Fitting a nanobody to an AbiEi antitoxin

The surface this nanobody covers is made of helices, strands and loops on a Rothia transcriptional regulator, the AbiEi antitoxin of a type IV toxin-antitoxin system.

The target, possibly a single domain of that protein, is: MTQLETLHRKLLTCQELLARYASRHQFDTAIARGVYRRVARGIYMHRHDWSQLTREEAYLARVLALASSYQGIIFSHSTAAILHGLPFEKLPERVHVYSYHRTRAKDYTVHHGELHLPTETTVLSPGLRITSLERTLNDLSAADSPRTHRVRF

The starting nanobody is: QVQLQESGGGLVQAGGSLRLSCAASGSLSGYVQVGWYRQAPGKEREQVAGILKLGILEYADSVKGRFTISRDNDTVYLQMNSLKPEDTAVYYCAALRLSRSNRYKLYGYWGQGTQVTVSS

In silico complex, binder last:
Amino acid sequence: MTQLETLHRKLLTCQELLARYASRHQFDTAIARGVYRRVARGIYMHRHDWSQLTREEAYLARVLALASSYQGIIFSHSTAAILHGLPFEKLPERVHVYSYHRTRAKDYTVHHGELHLPTETTVLSPGLRITSLERTLNDLSAADSPRTHRVRF
Amino acid sequence: QVQLQESGGGLVQAGGSLRLSCAASGSLSGYVQVGWYRQAPGKEREQVAGILKLGILEYADSVKGRFTISRDNDTVYLQMNSLKPEDTAVYYCAALRLSRSNRYKLYGYWGQGTQVTVSS
Repeated sequence: MTQLETLHRKLLTCQELLARYASRHQFDTAIARGVYRRVARGIYMHRHDWSQLTREEAYLARVLALASSYQGIIFSHSTAAILHGLPFEKLPERVHVYSYHRTRAKDYTVHHGELHLPTETTVLSPGLRITSLERTLNDLSAADSPRTHRVRF
Repeated sequence: QVQLQESGGGLVQAGGSLRLSCAASGSLSGYVQVGWYRQAPGKEREQVAGILKLGILEYADSVKGRFTISRDNDTVYLQMNSLKPEDTAVYYCAALRLSRSNRYKLYGYWGQGTQVTVSS
């Protein structure tokens, strides 16, 4: 079982949690008491499980939570690089995504542009869509050197 | 600078199984991806399966559910079940790493390949 699959099992939807309580009020009370941490819109993790996460695991949990919270999300740039296992000196502050719709979101950084589907994306277990390795490297290269630049594989 | 050596290819009837092995002459720990590619005559080389550095697995749609990639230290395996004639190809082990001089450039290190032939 991969690290991502282990983390994914610890994430609970609002619907899953509500099914465990007799009423919305009891659920809201549990949230107010800090039994669960909200990881993304409608996605929670038990406080104990969250407290056991390393900094990297918490970042990956946020990535997984966003994927569950928003349909059709595609992770990109430094987020995709981390998921591909490319070396990084430090974790980025925010999760990076591509979106076709302009949205202002507090949970992630939105990049706009055109992806050639399906060739410029890949799907990782447990169902994360990210930019392909080649596209990810090209996106990162372009961000560092915006003049005419192209990475060949 | 790793050298890769594939083994385990051969002739098998449709529905059969084979297990390919890829022995590395050095550590694979510095590589961002290791995996298997294949090339049938007259076709472009295609990815069959890969292991990303976080242990995340990738599979081509044509082999999902039939092939399993795994790794034990510096040996990479491909278990191939329910083989079909269209799986006939030369299978290459590959390890990909980033260039030291340009961290956005990938280098691929390839084995010599092993022939897999699936008869109908």

Every structure and every effect on binding here is computed, and none is measured at the bench. Numbering runs sequentially along each chain. Mutations are always in the binder, and each mutant is compared with the template, the best design so far.

What does I56L do in CDR2, when the starting design has no reliable placement from which to read contacts? It is predicted to improve binding and becomes the template. L56 rests against target L4, perhaps because leucine, branching farther from the backbone, fits there more easily.

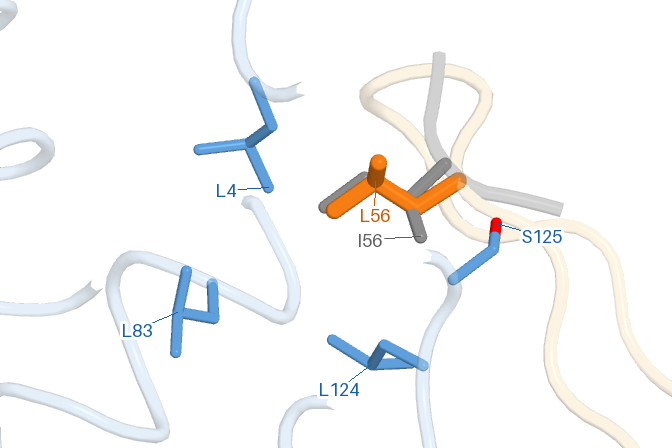
I56L is shown near target L4, L83 and L124, with the old side chain gray, the new one orange and target residues blue. Throughout, dashed lines are the polar contacts of just the one model drawn; the discussion ignores those that don't recur across predictions.

In CDR3, L98 lies against target L86, P87 and L137. What follows from L98V? Predicted affinity is about unchanged, and the template stays. The shorter valine only grazes target L86 and P87, and binder L54 leaves target G85, so full contact here seems dispensable.

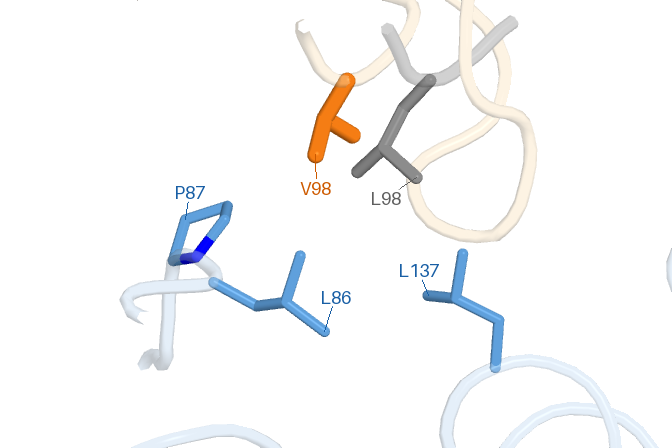
L98V is shown with target L86, P87 and L137.

And L98F, at the same nonpolar patch? Predicted affinity falls sharply, and the mutant is dropped. The binder can no longer be placed reliably, so crowding by the ring is only a guess.

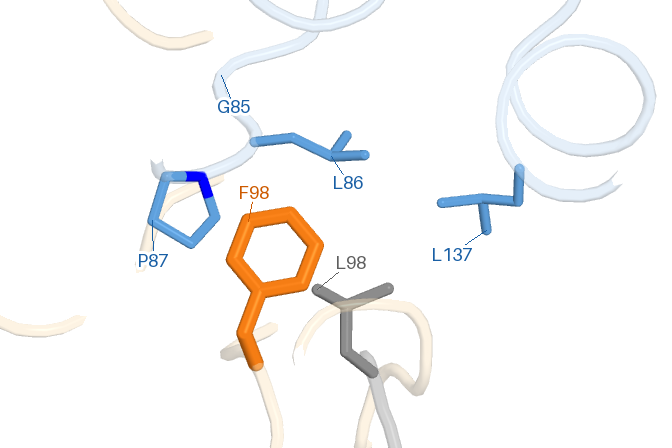
L98F is shown with target G85, L86, P87 and L137.

How about Y31F+L54S+G108S, where L54 touches target G85 and the other two positions make no lasting contact? The predicted effect is positive, and all three enter the template. S54 hydrogen-bonds to the backbone of target L83 and H84, while F31 and S108 stay unengaged. Binder K53 gains a backbone bond to target H84, and binder L56 reaches target L83. The new bonds plausibly help, but this mutant alone cannot apportion credit.

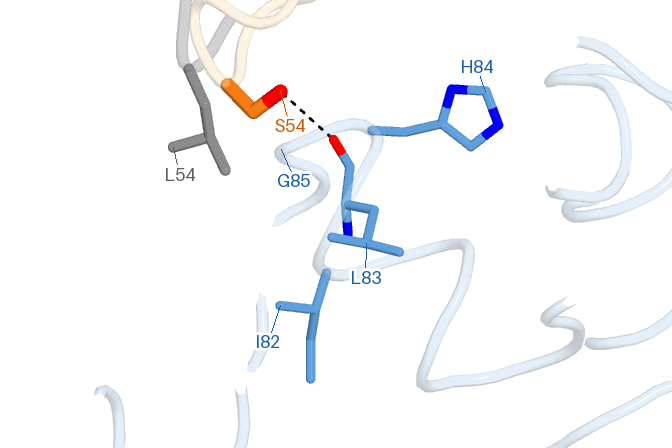
L54S is shown with target I82, L83, H84 and G85.

Binder L56 now touches target L4, L83 and L124. What happens with L56I? It is predicted to impair binding severely, so leucine stays. Isoleucine keeps target L4 and L124 but loses L83, and the bond from binder K53 to target H84 disappears. Branching next to the backbone probably suits this spot poorly.

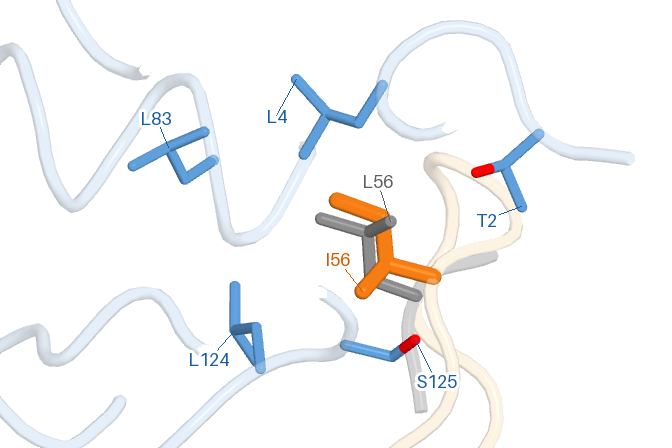
L56I is shown with target L4, L83 and L124.

In CDR3, Y104 lies on target L140, S141 and D144 and hydrogen-bonds to D144. How does Y104W fare? It is expected to hurt badly and is discarded. Tryptophan covers the same helical residues without the hydrogen bond, suggesting that tyrosine's hydroxyl matters. Elsewhere, binder L96 gains target F153 and binder L56 loses target L83.

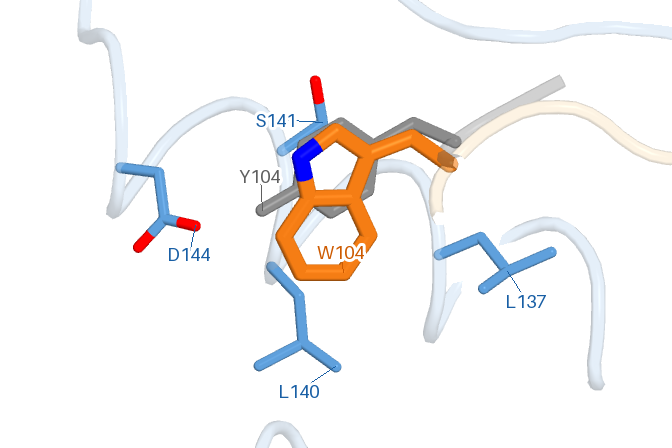
Y104W is shown with target L140, S141 and D144.

What of L52F+L98R+Y104W, which replaces that tyrosine along with L52, on target H84 and L124, and L98, on target L137? The predicted effect is strongly negative, and the template holds. No dependable complex emerges. Y104W is already costly alone, and a charge at a nonpolar patch may add to the cost.

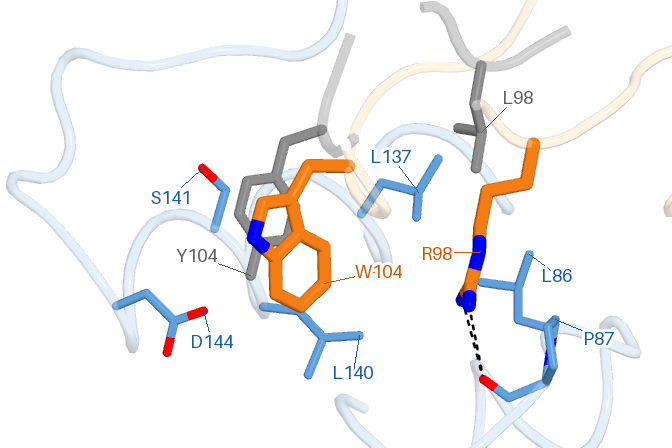
Y104W and L98R are shown with target L86, P87, L137, L140 and D144.

Binder L57 pairs its backbone with that of target S125. What would you expect from L57I? Predicted affinity falls steeply, and leucine is retained. Isoleucine loses the hydrogen bond and merely brushes target L124. A side chain can influence where its own backbone sits, which may be what happens here.

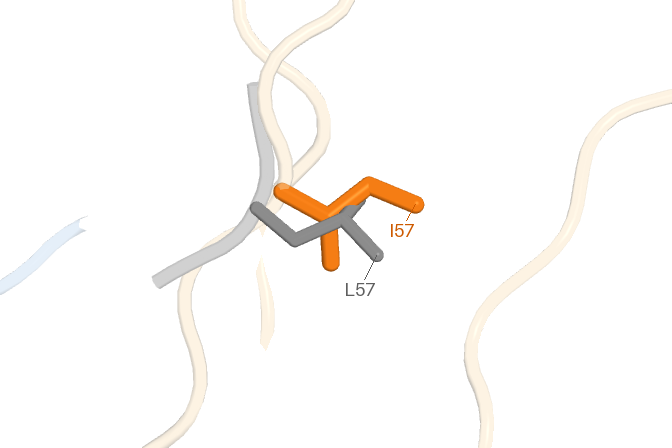
L57I is shown with no target residue near enough to draw.

Binder S54 bonds to the backbone of target L83 and H84. What does S54R bring? It is predicted to be harmful and is set aside. Arginine forms a salt bridge with target E56, bonds to the backbone of target I82 and leans on I82 and L83. Yet serine's bonds vanish, as does the bond from binder K53 to target H84, and the replacements apparently do not compensate.

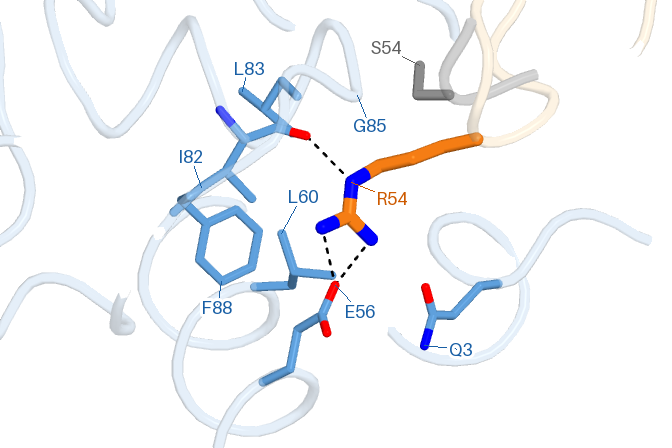
S54R is shown with target E56, I82 and L83.

What if S54L returns that backbone-bonding serine to leucine? This is predicted to impair binding, so serine stays. Leucine touches target L83 and G85 without those bonds, and binder K53 again loses target H84. Since F31 and S108 remain, this isolates a benefit of serine, likely its small, polar fit against the target backbone.

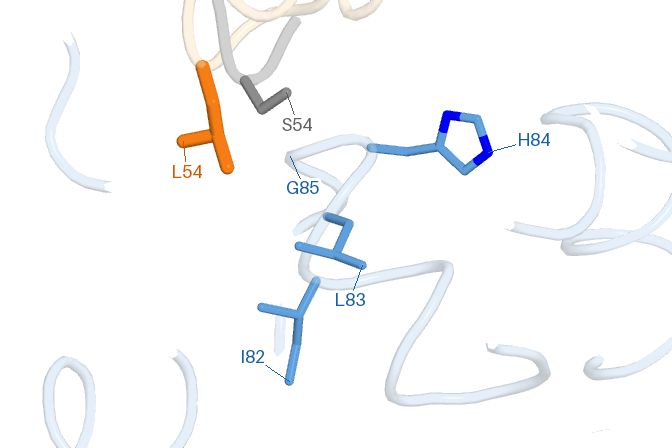
S54L is shown with target L83, H84 and G85.

Binder E58 hydrogen-bonds to target T122. Which way does E58L go? Predicted affinity rises, making this the template. L58 settles on target L124, binder Q47 bonds to target T122, binder Y59 pairs backbones with target V123, and binder L56 reaches target T2. In exchange, binder L52 leaves target L124, and binder K53 leaves target H84 and G85. A nonpolar side chain seems to draw CDR2 toward the target strand.

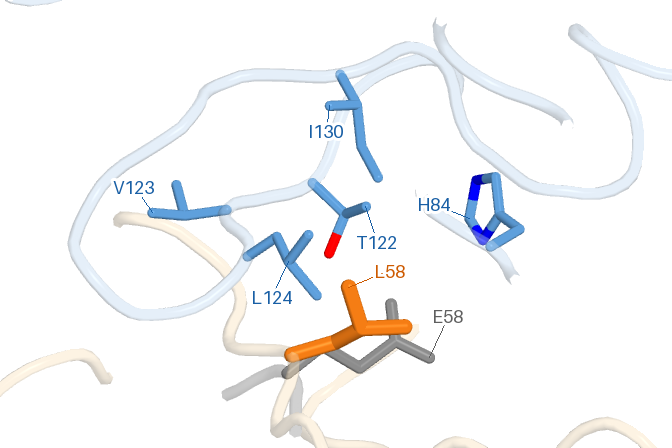
E58L is shown with target T122, V123 and L124.

Given that backbone bond to target V123, what does Y59D do? It is predicted to be harmless but no real gain, so the template is unchanged. Aspartate keeps the pairing and adds a backbone hydrogen bond to target T122, which binder Q47 releases. This position appears to work mainly through its backbone.

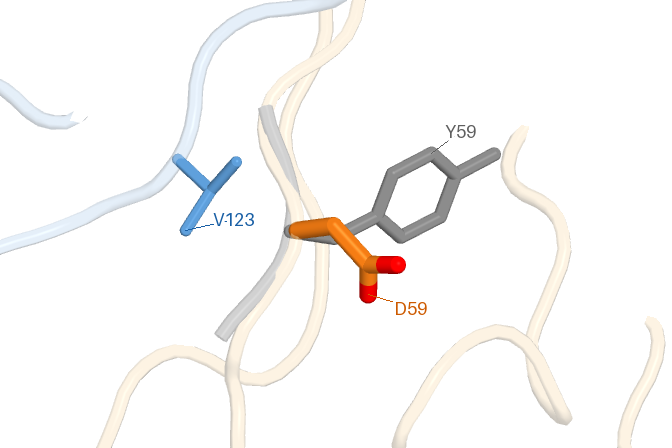
Y59D is shown with target V123.

How does Q33N+S54L+S108A fare, when Q33 skims target H84 and L133 and neither serine now holds a steady contact? It is expected to hurt greatly and is not kept. N33 skims only target L133, and L54 meets target I82 and L83. Some other CDR2 packing is gained, but the contacts recently acquired by binder Q47, L56 and Y59 are lost. The loop may shift, though no single mutation can be blamed.

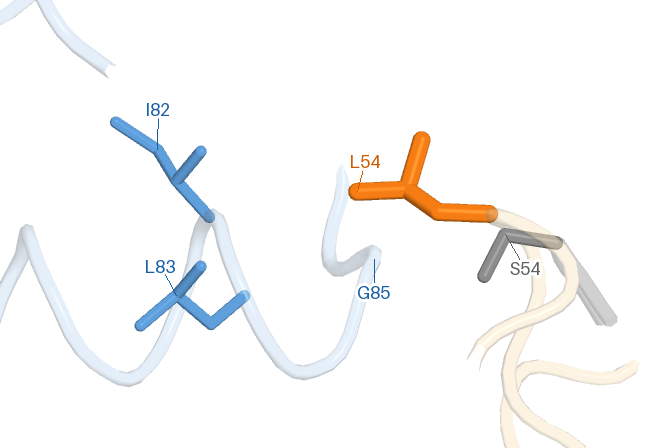
S54L is shown with target I82, L83 and G85.

Return to binder Y104, on target L140, S141 and D144. What about Y104N? Predicted affinity falls a long way, and tyrosine remains. Asparagine only grazes target V151, and binder L98 loses target L137, although binder R45 and W110 gain target F153. Polarity without the ring's reach seems insufficient.

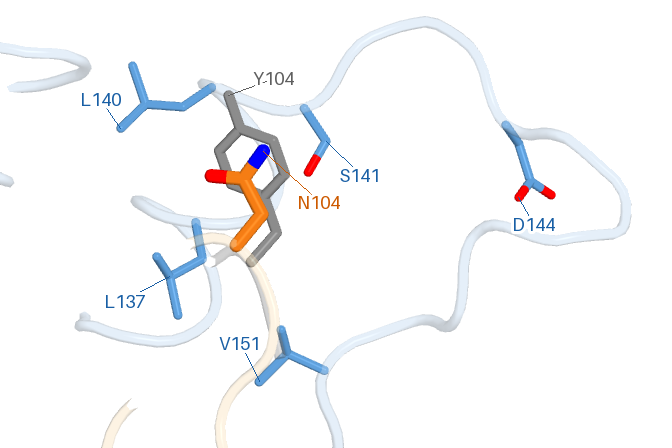
Y104N is shown with target L140, D144 and V151.

What comes of L56I+L98P+L106V? L56 touches target T2, L4 and L124; L98 touches target L86, P87 and L137; and L106 touches target L133, L137 and F153. The mutant is predicted to be very harmful and is dropped. I56 keeps its partners, P98 retains only target P87, and V106 loses target L133. A few contacts form elsewhere, while binder Q47 loses its bond. Thinner packing may contribute, but L56I alone was costly in an earlier template.

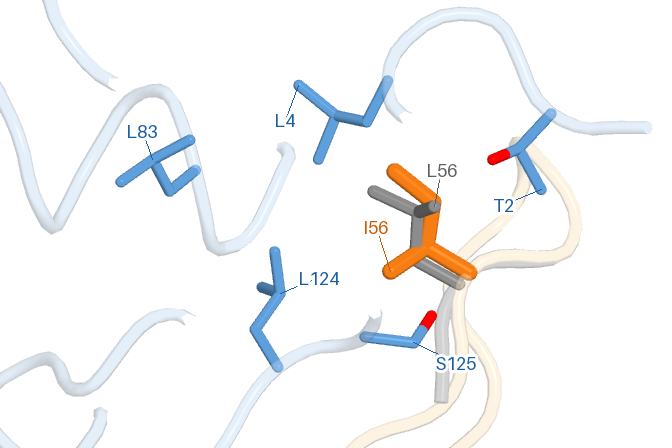
L56I is shown with target T2, L4 and L124.

And L56V+Y104L+K105L, with L56 on target T2, L4 and L124, Y104 on the helix around target D144, and K105 lacking a steady partner? The predicted effect is strongly negative, and the template stands. There is no reliable placement to explain why, though the result agrees with the earlier sensitivity of binder positions 56 and 104.

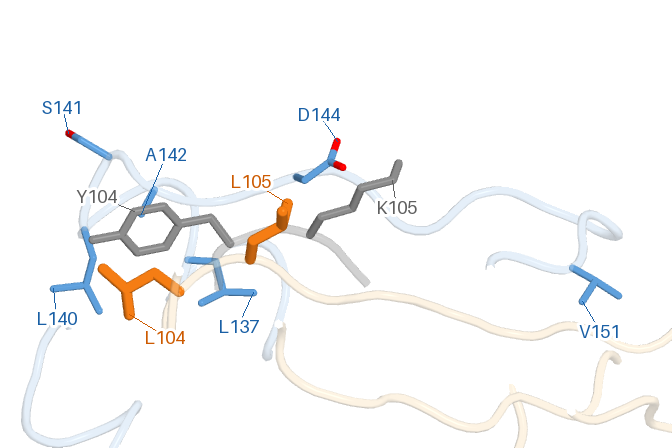
Y104L and K105L are shown with target L140, S141, D144 and V151.

The best design is therefore Y31F+L54S+I56L+E58L+G108S, which has a confidently modelled interface and is predicted to bind far better than the start.

Its sequence is: QVQLQESGGGLVQAGGSLRLSCAASGSLSGFVQVGWYRQAPGKEREQVAGILKSGLLLYADSVKGRFTISRDNDTVYLQMNSLKPEDTAVYYCAALRLSRSNRYKLYSYWGQGTQVTVSS

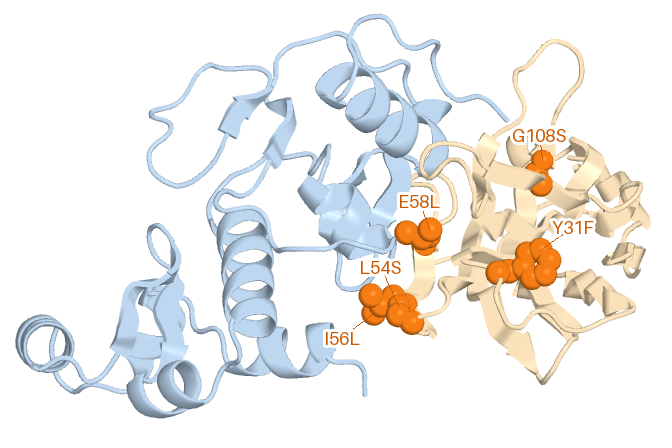
The final complex is shown with the target pale blue, the binder pale orange and side chains that differ from the start as orange spheres.

What, then, does this target want? In CDR2, the predictions favor leucine at 56 and 58, against the nonpolar surface around target L4 and L124. They favor backbone pairing from binder L57 and position 59 to target S125 and V123, with either tyrosine or aspartate at 59. Serine is preferred at 54, although it has no steady contact in the final complex.

In CDR3, they favor tyrosine at 104, offering a ring to the target helix and a hydrogen bond to its D144. Binder L96, L98 and L106 cover target L86, P87, L133, L137 and F153, with valine tolerated at 98 in an early template. Salt bridges from binder D61 to target R129 and from binder R103 to target D144 also appear, though no mutant tests them. The predictions argue against isoleucine at binder positions 56 and 57, leucine or arginine at 54, phenylalanine at 98, and tryptophan or asparagine at 104.